The starting design is a nanobody that rests all three CDR loops against a cupin type-1 domain-containing protein from Aurantimonadaceae.

Target sequence: MTVETHFFPTAEDIPNSNLPLIVITGEIEADQLTANDVQQRFRRHGWQGTWVYTVFDYWHFHLDGHEVLTCVSGEAVVGFGGEEANGGITLPMLPGDTVIVPAGVGHKRLSGSSEFKVVGGYPPGQSGTITRAGTVDVEASKREIAKLALPERDPISGAAPGALNAWH

Starting binder: EVQLVESGGGLVQAGESLRLSCAASGSTFTLSFVGWYRQPPGKQREGVAAILGEIGKDYAESVKGRFAISKANAKNTVYLQMNSLRPEDTAVYYCKVGDEFPDYWGQGTQVTVSS

Co-folded model of the target and the binder:
């Protein structure tokens, strides 16, 4: 099991966050990776509003919630934090890979198979309303993000805080 | 196999409304992603509106405030309410649904808005 963090500065059209992207690999056993298994895992750990689909292929972020995404099938290269020229990164996402995406952090599927699917979820009382890069005032967005409560439990391990220790 | 059938298209005058429906039949699945797309004459297909999960809505800027997407999970049906229609909204409208399986597309329904 590996936990990594990545910080992203505010980009031109993407607020990003003072909280890091958390990347978790090797934690979920292969026989526990159905979409249903992962949705139930998130819910057991207090995350909610779960869904299964792909990551959209345009820069977007969420102002109303922090987000967990776990790859359950296929593979993709996903950009985080904006274009690399603006401080973003790209990461491969393979089955079992998890990211915990702070509210405001931009993400976009850059490439991937049609079989690439993730399970998504949100902390209690939070949501994943789609905000496209370039459609909102970035400084106002940062103020909205600052109002969000931090989740208490790691969506993967269930520990309080587990990997979320990176957000304290 | 899932089949999607769009209905509710037609010819209308600018300023009028239409409601599109997309009924899913066949294999059991969830409506984890639902979306409406359109292909204007001579242009590439473009996204119009989508719902991810139960509340994650997204709209193209050109339709915000005029169009509303909704779904009825118990009926396996997706809707697009189109108000204040403009000639620029003329297109073939397609629904798409997705979950952990490959996406399914409808055959399309024509919407024509005359000035």
């Amino acid at each position: 099991m590996t936990v990594e963090t990545h910080f992203f500065p505010t980009a031109e059209d993407i607020p990003n966050s003072n909280l890091p992207l958390i990347v978790i690999t090797g934690e979920i056993e292969a026989d526990q990776l159905t979409a249903n298994d992962v949705q139930q895992r998130f819910r057991r750990h207090g995350w909610q509003g779960t869904w299964v689909y792909t990551v959209f292929d345009y820069w977007h972020f969420h102002l109303d919630g922090h987000e967990v995404l776990t790859c359950v099938s296929g593979e993709a290269v996903v950009g985080f934090g904006g274009e690399e020229a603006n401080g973003g990164i790209t990461l491969p996402m393979l089955p079992g890979d998890t990211v915990i995406v702070p509210a405001g952090v931009g993400h976009k599927r850059l490439s991937g198979s049609s079989e690439f699917k993730v399970v998504g979820g949100y902390p209690p009382g939070q949501s994943g309303t789609i905000t496209r890069a370039g459609t909102v005032d970035v400084e106002a967005s940062k103020r909205e993000i600052a109002k969000l409560a931090l989740p208490e439990r790691d969506p993967i391990s269930g520990a309080a805080p587990g990997a979320l220790n990176a957000w304290h | 196999e899932v089949q999607l059938v769009e209905s509710g298209g037609g010819l209308v005058q600018a300023g009028e409304s239409l409601r599109l429906s997309c009924a899913a039949s066949g294999s059991t699945f969830t409506l984890s992603f639902v979306g409406w797309y359109r292909q204007p004459p001579g242009k590439q297909r473009e996204g119009v509106a989508a719902i991810l999960g139960e509340i994650g809505k997204d709209y193209a800027e050109s339709v915000k405030g005029r169009f509303a997407i909704s779904k009825a999970n118990a009926k396996n049906t997706v809707y697009l309410q189109m108000n204040s229609l403009r000639p620029e909204d003329t297109a073939v409208y397609y629904c798409k649904v997705g979950d952990e399986f490959p996406d399914y597309w409808g055959q399309g329904t024509q919407v024509t808005v005359s000035s």

Residues are numbered sequentially along each chain, not by an antibody scheme. Binder Phe33 and Leu52 lie on an aromatic patch formed by target Trp51, Tyr53 and Phe56. CDR2 also reaches a target loop, where binder Asp58 pairs with Arg132, while CDR3 hydrogen-bonds to target Tyr53 and Lys117. All structures and outcomes here are computed predictions, not measurements. Each mutant is built on the best design so far, called the template.

## I55S

Binder Ile55, in CDR2, rests against target Ser127. Does I55S affect binding?

Result: It seems to, as predicted binding improves, and this mutant becomes the template. Ser55 only brushes target Ser127, Gly128 and Thr129. A small polar side chain may suit this polar loop better than a greasy one.

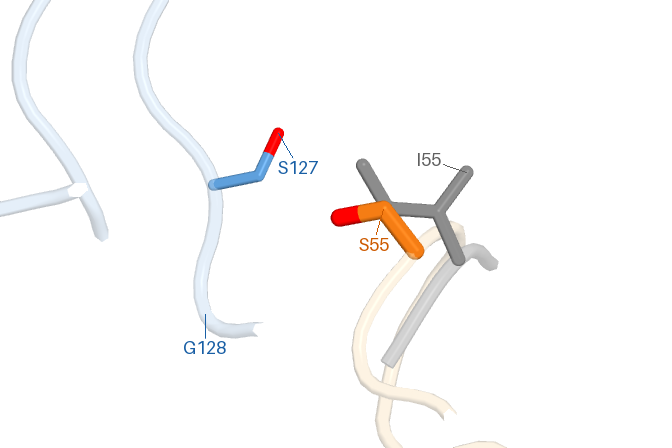
I55S near target Ser127 and Gly128, with the old side chain gray, the new one orange and target residues blue. In every panel, a dashed line is a polar contact in that particular model; a bond that most other predictions lack is treated as absent in the text.

## G98S and D99H

In CDR3, Gly98 grazes target Val52 and Tyr53, and the Asp99 backbone hydrogen-bonds to target Lys117. How would binding shift with G98S and D99H?

Result: It would likely weaken sharply, so the template stays. No reliable binding pose emerges. The loop may need glycine's flexibility or aspartate's charge near the lysine.

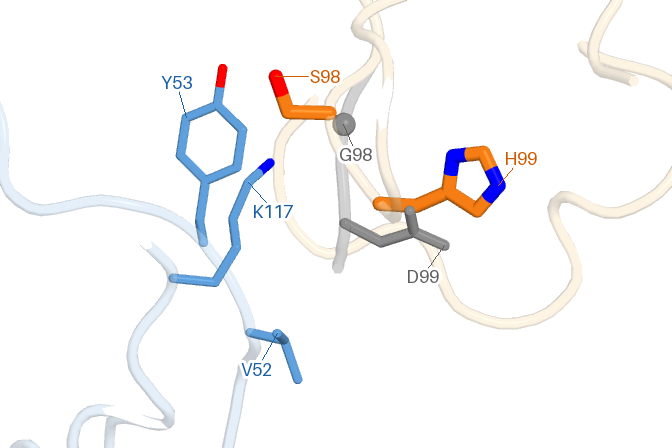
G98S and D99H laid onto the template's pose, with target Val52, Tyr53 and Lys117.

## S32P and L52H

Ser32, in CDR1, hydrogen-bonds to the backbone of target Val52, and Leu52, in CDR2, covers the aromatic patch. Would S32P with L52H be a step backward?

Result: Yes, predicted binding worsens greatly, and both are dropped. The mutant cannot be placed with confidence. Proline lacks serine's hydroxyl and histidine brings polarity to a hydrophobic contact, so either could be responsible.

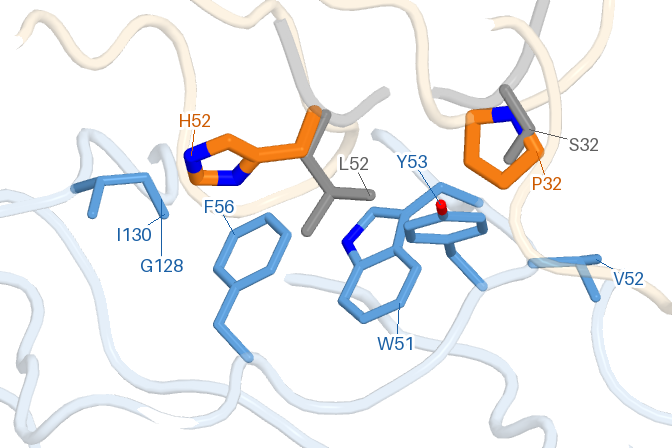
S32P and L52H laid onto the template's pose, with target residues including Trp51, Val52, Tyr53 and Phe56.

## S32F and E100L

Binder Ser32 sits against the target strand at Val52, while Glu100, in CDR3, leans on Ala35 in a target helix. What should we expect from S32F with E100L?

Result: Probably much weaker binding, and neither change is kept. The mutant finds no convincing fit. Phenylalanine cannot make serine's hydrogen bond and may crowd the strand, though losing glutamate could also matter.

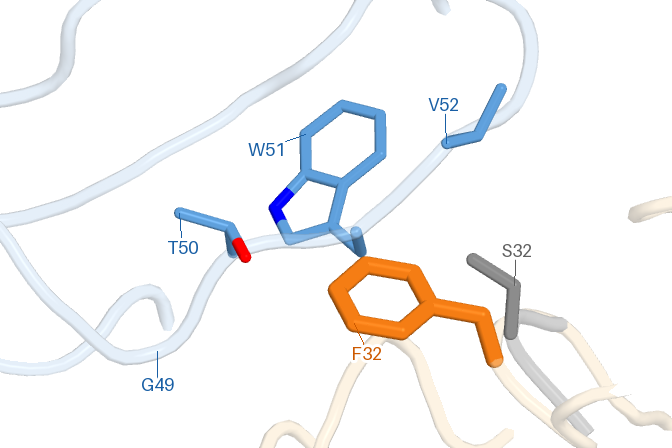
S32F laid onto the template's pose, with target Gly49, Thr50, Trp51 and Val52.

## F33Y and G56N

Phe33, in CDR1, contacts target Tyr53 and Phe56, and Gly56, in CDR2, skims target Gly128, Thr129 and Ile130. Would F33Y with G56N help or hurt?

Result: They help predicted binding, and both enter the template. Tyr33 keeps the same aromatic partners. Asn56 nestles against target Tyr122 and Gly128, hydrogen-bonding to the tyrosine and to the glycine's backbone. These bonds are a plausible source of the gain, although the pair does not isolate them.

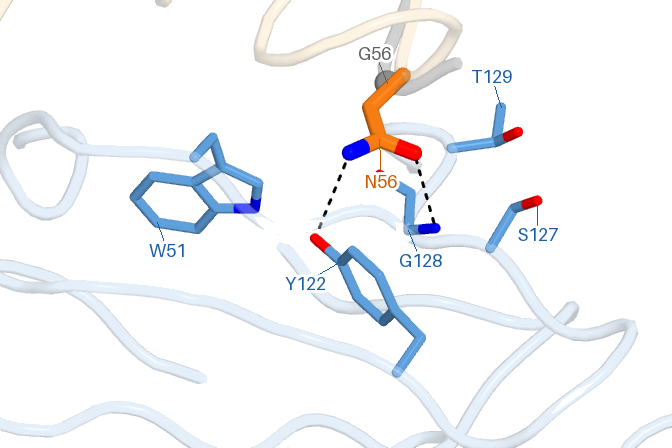
G56N with target Trp51, Tyr122, Ser127, Gly128 and Thr129.

## S32K and D99Y

Binder Ser32 now touches target Trp51 as well as Val52, and binder Asp99 keeps its backbone bond to target Lys117. Do S32K and D99Y affect binding?

Result: They seem to, with a steep predicted loss, and the template stands. There is no dependable pose to inspect. Lysine may be too long to fit beside the strand, or tyrosine may disturb CDR3.

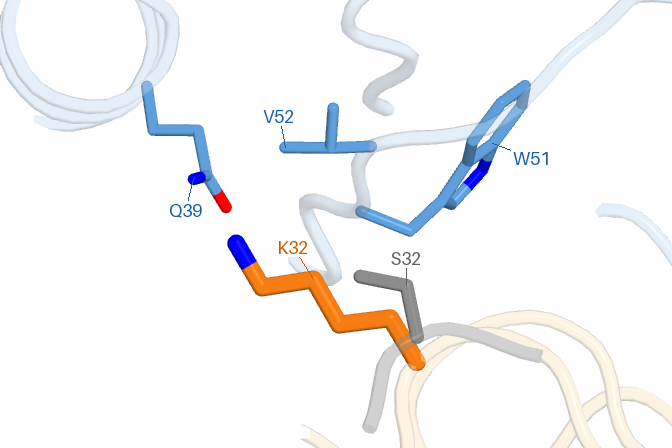
S32K laid onto the template's pose, with target Gln39, Trp51 and Val52.

## S32N and Y33F

Binder Ser32 bonds to the backbone of target Val52, and neighboring Tyr33 lies on target Tyr53 and Phe56. How would binding shift with S32N and Y33F?

Result: It would probably not shift, so the template is unchanged. Asn32 makes the same backbone bond, and Phe33 meets the same rings. Each replacement appears able to do its predecessor's job.

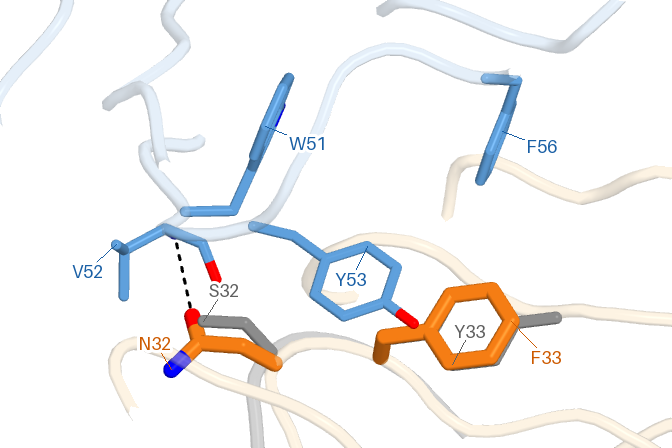
S32N and Y33F with target Trp51, Val52, Tyr53 and Phe56.

## K57R

Lys57, in CDR2, shares a backbone-to-backbone hydrogen bond with target Ile130. Would K57R be a step backward?

Result: No, the prediction is more like standing still, and Lys57 stays. Arg57 preserves the bond, as expected when one long, positive side chain replaces another at a main-chain contact.

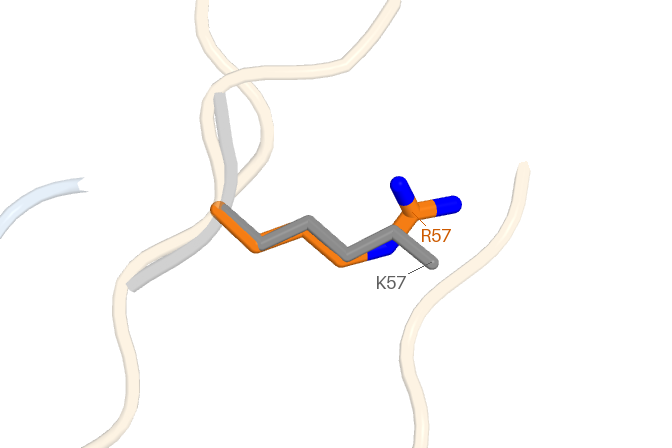
K57R, with no target residue close enough to be drawn.

## T28D and Y33F

In CDR1, Thr28 has no lasting contact with the target, while Tyr33 meets target Tyr53 and Phe56. What would T28D with Y33F do to binding strength, if anything?

Result: Probably nothing, and neither is adopted. Asp28 also stays off the target, and Phe33 retains the ring contacts. The hydroxyl of binder Tyr33 looks dispensable.

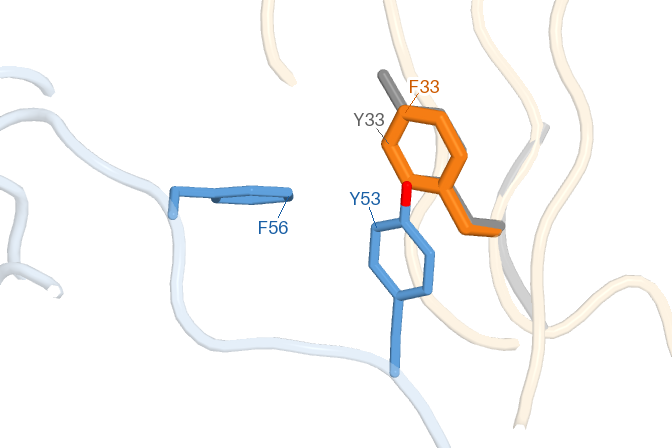
Y33F with target Tyr53 and Phe56.

## F29S and S32N

Phe29, in CDR1, does not consistently touch the target, whereas Ser32 meets target Trp51 and Val52. Would F29S with S32N help or hurt?

Result: Neither, by prediction, so the template remains. Ser29 gains no stable contact, and Asn32 keeps both partners and the backbone bond. The interface apparently does not depend on a ring at binder position 29.

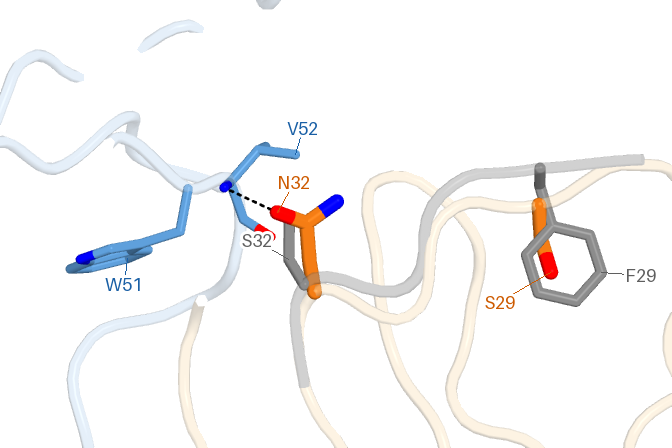
F29S and S32N with target Trp51 and Val52.

## S32N

Binder Ser32 lies against target Trp51 and Val52 and bonds to the latter's backbone. Does S32N alone affect binding?

Result: It doesn't appear to in the prediction, and Ser32 stays. Asn32 holds the contact and bond with Val52, though it no longer leans on Trp51. A compact hydrogen-bonding side chain seems sufficient here.

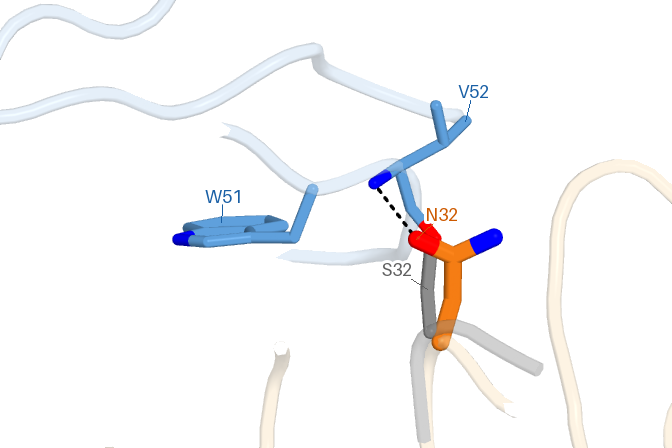
S32N with target Trp51 and Val52.

## K96Y and D103V

In the template's CDR3, Lys96 only grazes target Tyr53, while Asp103 presses against it and hydrogen-bonds to it. How would binding shift with K96Y and D103V?

Result: It would likely weaken greatly, and both are discarded. The binder's placement becomes uncertain. Valine cannot replace aspartate's hydrogen bond, and a ring at position 96 may crowd the loop's base, but their effects cannot be separated.

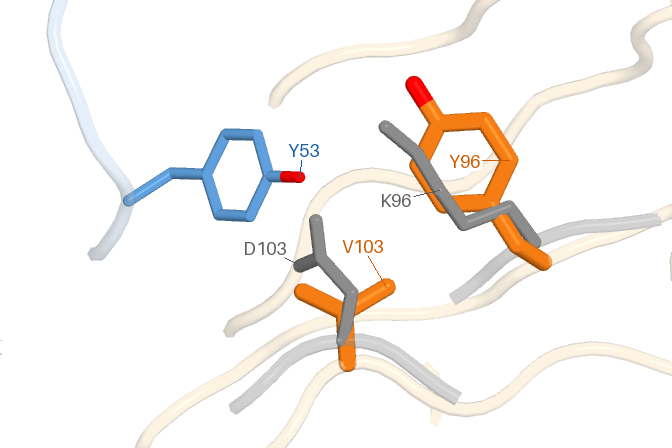
K96Y and D103V laid onto the template's pose, with target Tyr53.

## Y33F and V34M

Binder Tyr33 rests on target Tyr53 and Phe56, while its CDR1 neighbor Val34 makes no regular target contact. Would Y33F with V34M be a step backward?

Result: No, it is a predicted step forward, and this mutant becomes the template. Phe33 touches the same rings and Met34 stays off the target, so the contacts do not explain the gain. Since earlier pairs containing Y33F make little difference, methionine may help by adjusting the packing beneath CDR1, though it is not tested alone.

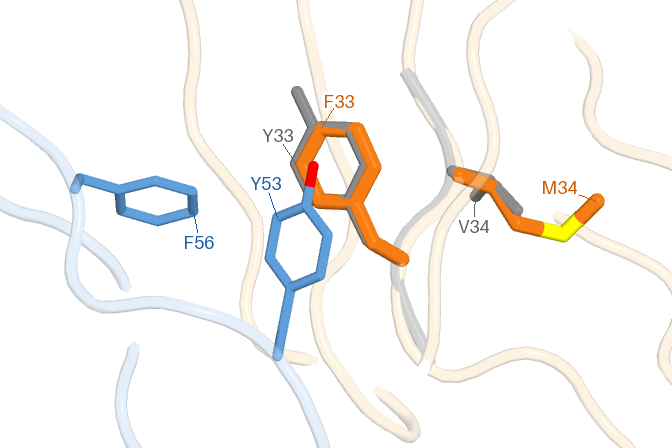
Y33F and V34M with target Tyr53 and Phe56.

## F33L and G98Q

Binder Phe33 lies on target Tyr53 and Phe56, and binder Gly98 just reaches that same tyrosine. What should we expect from F33L with G98Q?

Result: Probably far weaker binding, so the template holds. No trustworthy pose is found. Leucine gives up a flat aromatic face, and glutamine adds bulk where there may be little room; either could spoil the fit.

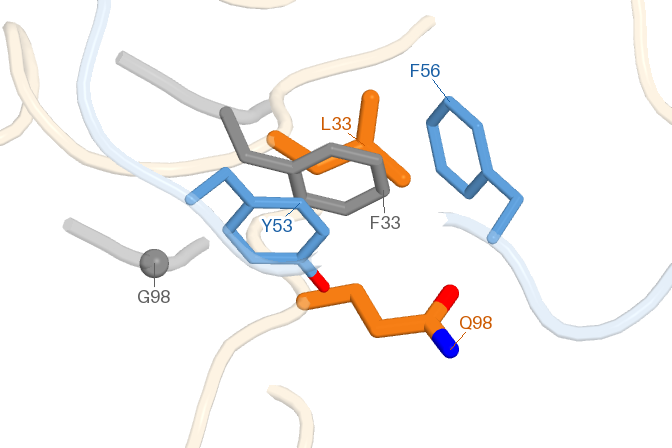
F33L and G98Q with target Tyr53 and Phe56.

## N56L

Asn56, in CDR2, hydrogen-bonds to target Tyr122 and the backbone of target Gly128. Would N56L help or hurt?

Result: It hurts predicted binding badly, and Asn56 stays. Leucine touches both residues but bonds to neither. Binder Lys57 also loses its backbone bond to target Ile130, and binder Ser32 its contact with target Trp51. As leucine and asparagine are similar in size, the amide's hydrogen bonds probably matter, perhaps by seating CDR2.

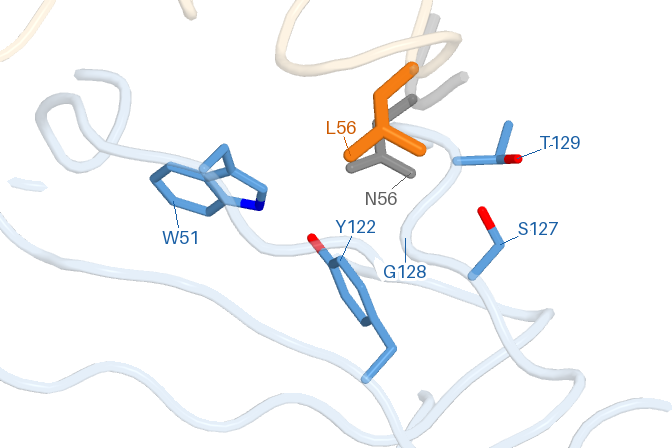
N56L with target Trp51, Tyr122, Ser127, Gly128 and Thr129.

## G98L and D99V

Binder Gly98 lightly touches target Tyr53, and the backbone of binder Asp99 bonds to target Lys117. Do G98L and D99V affect binding?

Result: They seem to, as predicted binding falls steeply, and neither is kept. The mutant has no well-defined pose. Serine, glutamine and leucine at position 98 all accompany large losses, suggesting a need for glycine, although each comes with a second change.

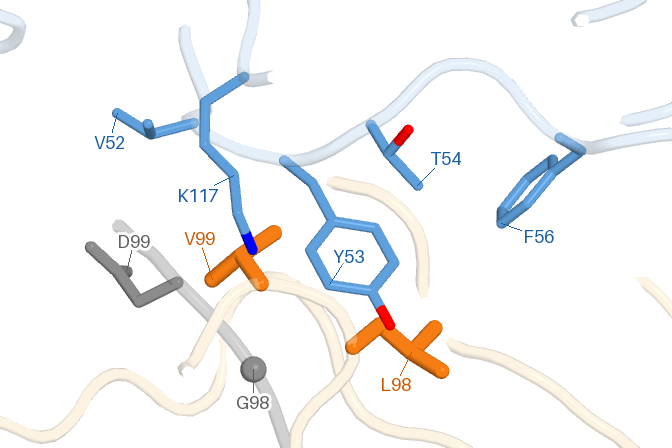
G98L and D99V laid onto the template's pose, with target residues including Val52, Tyr53 and Lys117.

## The final design

The best design carries V34M, I55S and G56N, with position 33 back to phenylalanine. It is predicted to bind far better than the start, with a confidently modelled interface.

Final binder: EVQLVESGGGLVQAGESLRLSCAASGSTFTLSFMGWYRQPPGKQREGVAAILGESNKDYAESVKGRFAISKANAKNTVYLQMNSLRPEDTAVYYCKVGDEFPDYWGQGTQVTVSS

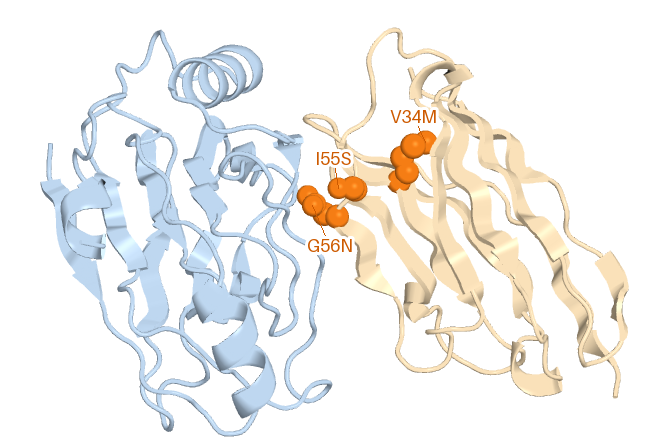
The final complex, with the target pale blue, the binder pale orange and side chains that differ from the start as orange spheres.

## What does this target want from a binder?

The predictions favor hydrophobic cover for target Trp51, Tyr53 and Phe56, supplied by binder Leu52 and an aromatic ring at position 33, either phenylalanine or tyrosine. Beside it, they favor serine or asparagine at binder position 32 to bond with the backbone of target Val52.

In CDR2 they favor small polar residues: serine at 55 and, most clearly, asparagine at 56, bonding to target Tyr122 and Gly128. Binder position 57 works through its backbone and accepts lysine or arginine. Binder Asp58 engages target Tyr58 and Arg132, though no alternative is tested. Met34, in CDR1, may offer indirect support.

In CDR3 they favor the starting loop, with Gly98, the Asp99 and Phe101 backbones bonding to target Lys117, and Asp103 bonding to target Tyr53.

The clearest thing to avoid is leucine at binder position 56. On the weaker evidence of paired changes, the predictions also disfavor proline or large side chains at 32, replacing Gly98 or Asp99, and trading CDR3's charged residues for hydrophobic ones.